# Shaping a minibinder for dephospho-CoA kinase

## The starting design and how it sits

The target is dephospho-CoA kinase from Marinicella marina, and the binder has 75 residues in four helices. Every structure here is computed, and every effect is judged from a modelled interface rather than measured.

Target sequence: MPKFKVCLTGGIASGKTYVSDKLSELGAHVIDADILARQVVRQGSEGLVQVVSSFGLGVLNADKTLNRSMLKELVFNDKEKLEKLNSILHPLIRKVFVEASDQNQMALEVWVIPLFNGESEYMEFNRVLLVDVKEDIQLDRIKERDQVNIEIAQAIINSQPSRQSRLALASDVIENNKDFKSLDVSIKLIFDLYNKMIISQSA

Starting binder: SEAKRRFERFLRFLIRIYRRRADDDERARRELRFAETALYFLQRSSFFEFIIIFFILRDDDDDDNEVFRIIFLLF

Predicted complex (target, then binder):
């Protein structure tokens, strides 16, 4: 049965993690793509076996975990090795994403993708949910949380998709400019909306 | 891609900042080398391949690198 897939996105310091945690507590199946992707080369994985087969035992630490620094150095200046590593990892990441969705029993599936640009290599989404924050609030949060000066904080914001371009891609917007009580109300409303859309799809 | 071009500009900005500090600061010199390496790699790869290397393959030592932490904040 097809899932109702929501892309949850937003800029740095927008509050995406709070929103995804609340949606999970309400009953959505939340998938953090970055967490899953990093696990494809963990000890005991098929990914690690394939990396060792292609790059040799020298990429392992004494405890048989992947020496990530060494593998990075091997591929940094060698395009052929980088392409080889990509050819190993890309299908394994795709497989893990498919398996995570297949194991999900819930109809509402939320994928956290911080830098969504309108394209997905792995799936299409029913909705794009943006957690939006005013730039001045975003800037203040970066400065306090990450302890960088204003010049660097501004450069970080400028390196991400603009607020205008994020809004243009969004199906739905949750504003995080006020307090947690108003944010919680918005989260509940969007959760209920998505469930109504799911019921309408199955009717 | 637009994301790749913006990130290249960001890395060039970081290189400029750390280059001014590098003559008198060994830590700034290390950070400069990291930022230059990241830019070189980004220019020779797809943005997805860049994410693989810098995000998926990150290790604990990367957390001590100021430029790496700034890059990580973007993701």

Binder helix 1 lies along the target's E151 to P161, and helix 2 meets target F76 and L82. Helix 3 spans a broad surface including target A37, L71, N86 and Y122, while helix 4 reaches target I12, D146 and I156.

Each variant carries one or more swaps in the binder and is compared with the template, the best design so far.

## Around the target's F76 and Q160

True or false: F10M in helix 1 with L57Y in helix 3 would boost predicted affinity. False; predicted affinity goes down, and the template stays. Binder F10 had rested against target A155, I156 and S159, and L57 against target L71 and K72. The variant cannot be placed reliably, so its contacts explain nothing, and neither swap can be singled out.

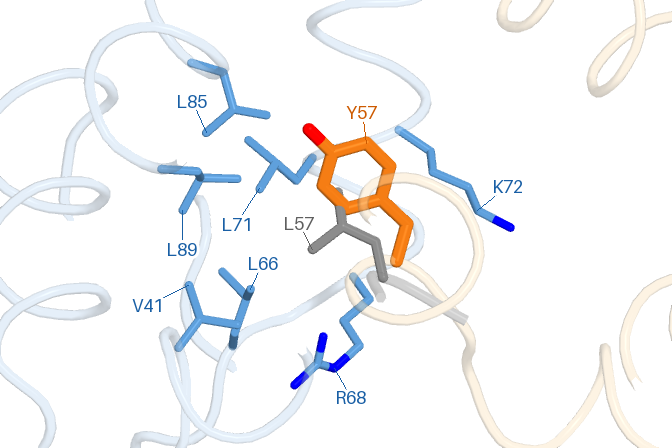
L57Y near target L71, K72 and L85, with the old side chain gray, the new one orange and target residues blue. Here and below, any dashes link polar atoms that lie close in one sampled model; some don't hold up in repeat predictions, and the text doesn't count them.

Give a verdict on T37N in helix 2 with F47L in helix 3: tighter, looser or the same predicted binding? Far tighter in the model, and this variant becomes the template. Binder T37 had leaned on target F76, whereas N37 hydrogen-bonds to that residue's backbone and touches target K79. Binder F47 had no consistent partner, but L47 meets target L115. An amide suited to exposed backbone and a new nonpolar contact may both help, though their shares are unknown.

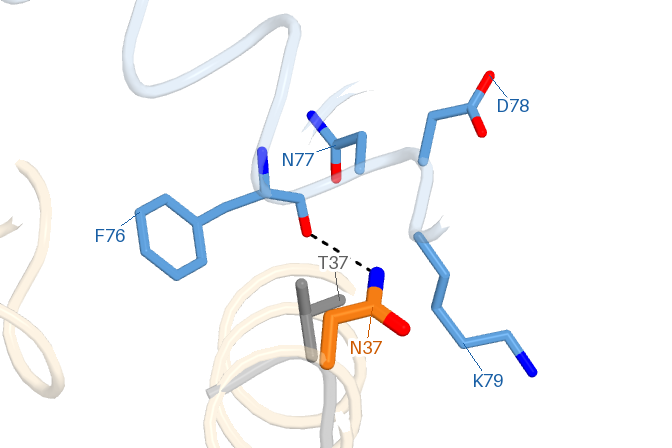
T37N beside target F76, N77 and K79, with the old binder overlaid on the new pose.

Does L74A, in helix 4, leave the target more firmly bound in the model? Yes, more firmly, and the swap is carried into the template. The leucine's contact with target I156 gives way to a backbone hydrogen bond with target Q160. Binder R6 also gains contact with target N158 and Q160, and binder F7 with target S159. The smaller side chain may let both helices settle closer.

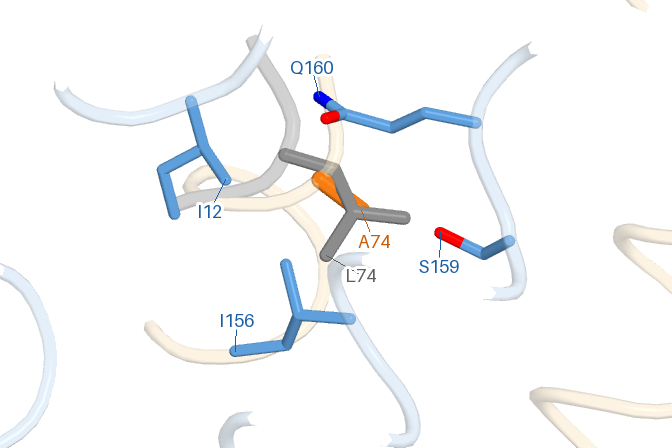
L74A near target I156, S159 and Q160.

## The patch beside the target's D146

Could you tell me whether I53L in helix 3 with L73R in helix 4 improves predicted affinity? No, predicted affinity drops, and neither swap is kept. Binder L53 still touches target F76 and L85 but loses N86. Binder L73 had nestled among target I12, D146 and I156. The arginine forms a salt bridge with D146, but leaves both isoleucines and sits near the target's positive R145. Either swap could be responsible.

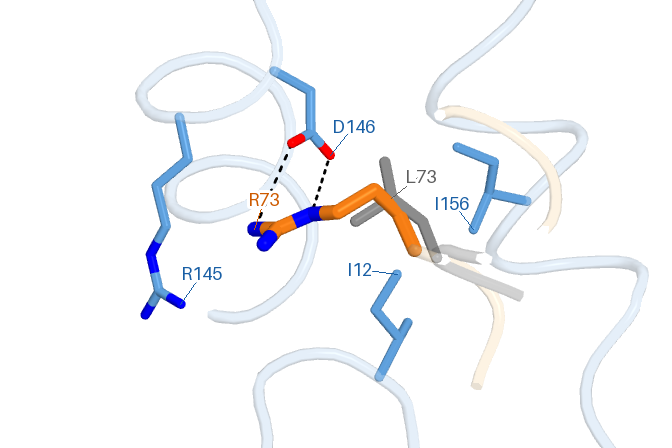
L73R among target I12, R145, D146 and I156.

Does L73R alone cost anything in predicted binding? Yes, modelled binding is lost, so the template stands. The arginine keeps only target D146, and binder R69 loses its hydrogen bond to that residue's backbone. Target I12 and I156 probably need a compact, nonpolar neighbor.

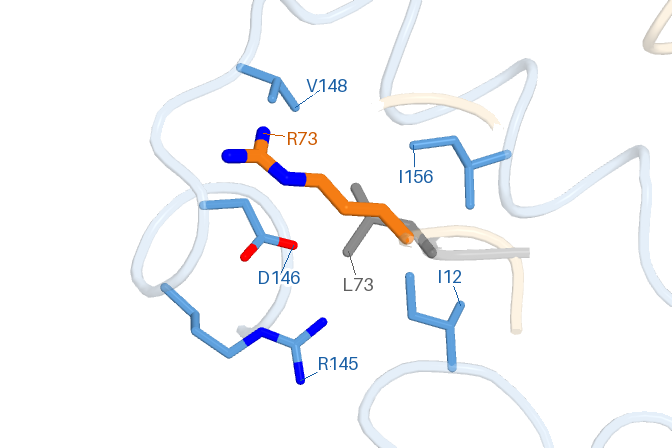
L73R with target I12, D146, V148 and I156.

Does E49Q in helix 3, paired with L73R, weaken predicted binding? Yes, the model says it does, and both are dropped. Binder E49 had hydrogen-bonded to target N86 and H90, while Q49 holds only H90. R73 makes a salt bridge and a hydrogen bond with target D146 but again misses the isoleucines. These polar gains apparently cannot cover the losses.

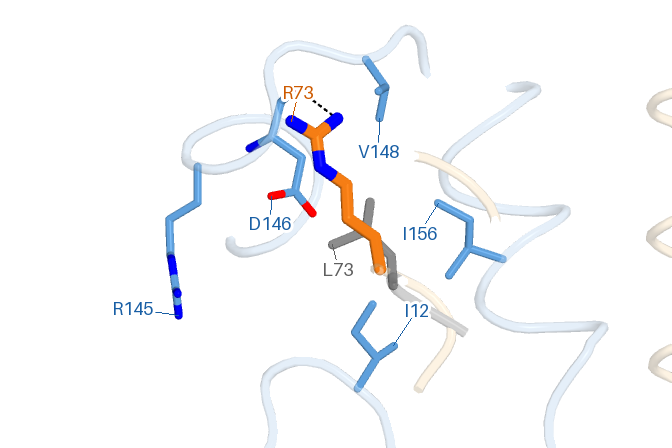
L73R alongside target R145, D146, I12 and I156.

## Around the target's A155, H90 and L115

True or false: F10W in helix 1 with F75M at the binder's tail would raise predicted affinity. False; predicted affinity falls, and the template stays. Binder W10 meets target A155, I156 and S159, as the phenylalanine did, and M75, like F75, only grazes target P114, L115 and Q160. Binder R6 loses its hold on target Q160, perhaps because the larger ring shifts helix 1, but the swaps are not separated.

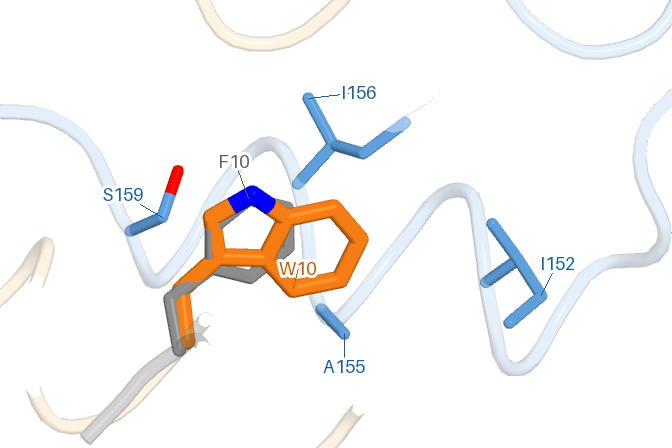
F10W against target A155, I156 and S159.

What is the verdict on E49Q alone: tighter, looser or the same in the model? Looser, so the glutamate stays. Binder Q49 hydrogen-bonds to target N86 and touches H90, but no longer bonds to both. Glutamate has two acceptor oxygens and a negative charge, which may suit this asparagine and histidine better than a neutral amide does.

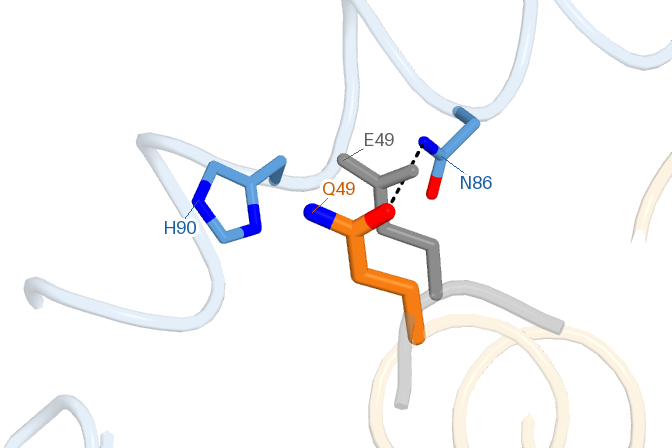
E49Q next to target N86 and H90.

I'm curious: does F75L leave the target more firmly bound in the model? No, about as firmly, and the template is unchanged. Either side chain merely brushes target P114, L115 and Q160, so the binder's last residue seems to contribute little.

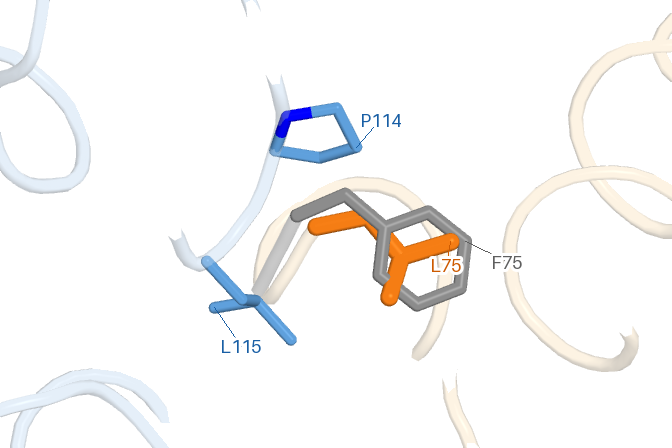
F75L near target P114 and L115.

## Along binder helix 3

Can you say whether F48S improves predicted affinity? No, predicted affinity drops, and the swap is discarded. Binder F48 had lain against target F97 and Y122, whereas serine finds no lasting partner. A short polar side chain probably cannot reach or cover these aromatic rings.

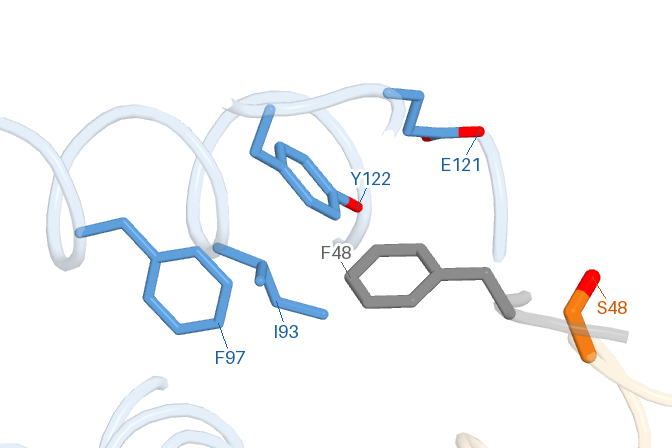
F48S near target I93, F97 and Y122.

Does F55Q, with L73A in helix 4, cost any predicted binding? Yes, binding is lost in the model, and neither swap is kept. Binder F55 had covered target A33, D34, A37 and P114. Glutamine retains only D34 and the backbone hydrogen bond to target R38. Binder A73 touches target D146 but not I12 or I156. Both swaps give up nonpolar contact, so either may contribute.

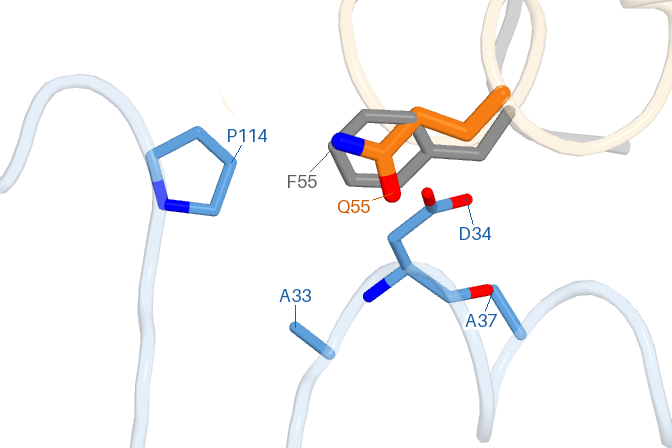
F55Q beside target A33, D34, A37 and P114.

Does F55Q by itself weaken predicted binding? Yes, predicted binding weakens even with binder L73 in place, and the template stands. The backbone bond to target R38 survives, but contact with target A33, A37 and P114 again disappears. Those small nonpolar residues seem to favor a broad ring over an amide.

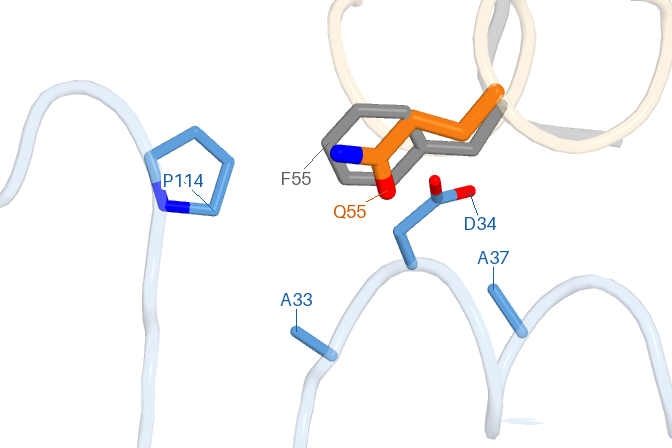
F55Q with target A33, A37, P114 and D34.

True or false: F48G with E49L would boost predicted affinity. False; predicted affinity goes down sharply, and both are dropped. Binder G48 has no side chain to offer target F97 and Y122, and glycine may also loosen the helix. Binder L49 touches target N86 but loses both hydrogen bonds. The losses plausibly add up.

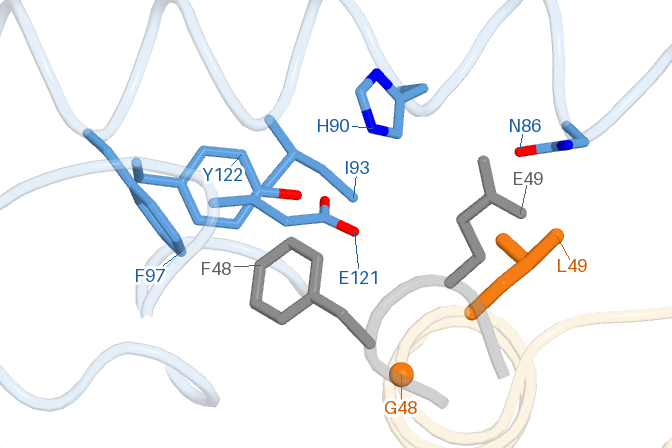
F48G and E49L facing target N86, H90, F97 and Y122.

## Binder helix 1 and the target's S159

Give a verdict on F7H in helix 1 with F54Q in helix 3: tighter, looser or the same predicted binding? Far looser in the model, so the template stays. Binder F7 had touched target L115 and S159. Histidine gains a hydrogen bond to the S159 backbone but loses L115. Binder Q54 only skims target F76, which F54 had rested against. Trading nonpolar rings for polar groups probably hurts, though neither swap is tested alone.

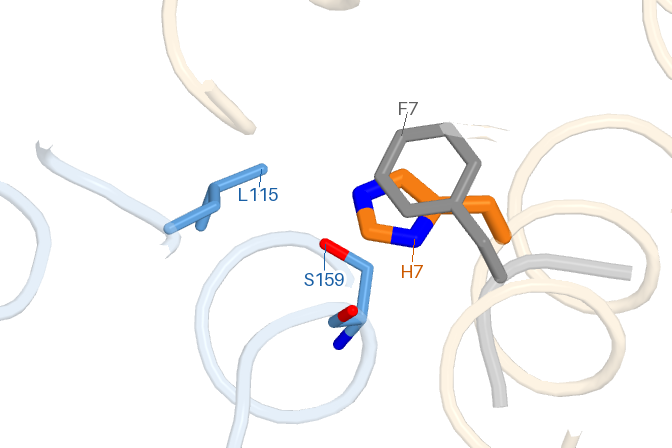
F7H near target L115 and S159.

Does F10I leave the target more firmly bound in the model? No, far less firmly, and the swap is not kept. Binder I10 touches the same target residues as the phenylalanine, A155, I156 and S159, so its partners alone do not explain the drop. However, binder R6 loses target N158 and binder F7 loses target S159. Phenylalanine's particular size and shape may seat helix 1, consistent with the methionine and tryptophan variants.

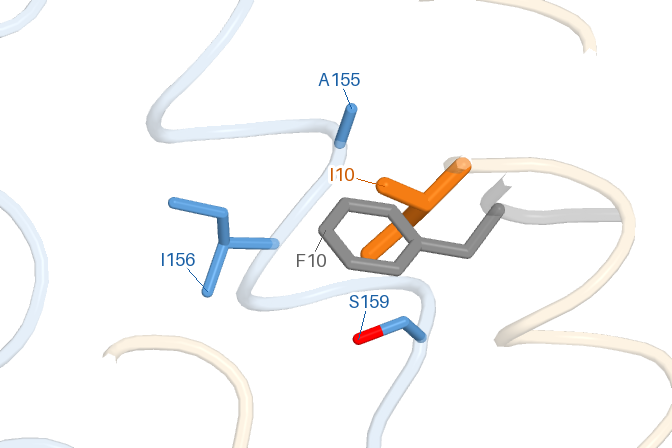
F10I against target A155, I156 and S159.

## What this target wants

The best design overall carries T37N, F47L and L74A. It is predicted to bind far better than the start, with a confidently modelled interface.

Final binder: SEAKRRFERFLRFLIRIYRRRADDDERARRELRFAENALYFLQRSSLFEFIIIFFILRDDDDDDNEVFRIIFLAF

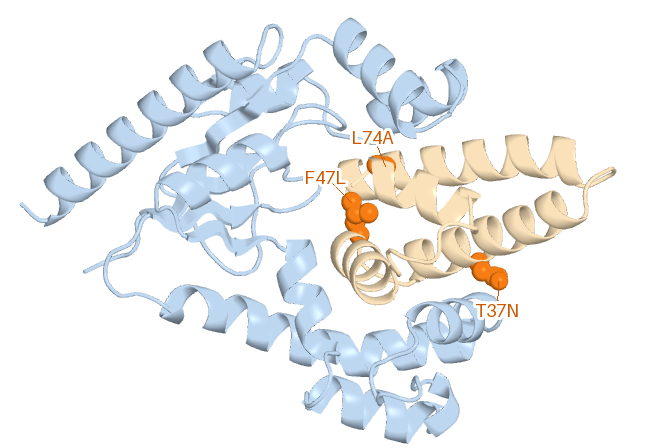
The final complex, with the target pale blue, the binder pale orange and side chains that differ from the start as orange spheres.

The predictions favor phenylalanine at three binder positions: 10 against target A155 and I156, 48 against target F97 and Y122, and 55 over target A33, A37 and P114. They also favor leucine at 73, between target I12 and I156, and a small alanine at 74, near target Q160.

Polar groups fit where they have specific partners, as with binder E49 bridging target N86 and H90. Binder N37, bonded to the backbone of target F76, is favored together with L47 against target L115. Binder F7, I53, F54 and L57 look worth keeping, although each is changed only alongside another swap. Position 75 tolerates leucine.

The predictions argue against shrinking the nonpolar anchors or making them polar, against arginine at 73 even when it offers a salt bridge, and against assuming that any hydrophobic residue can stand in for binder F10.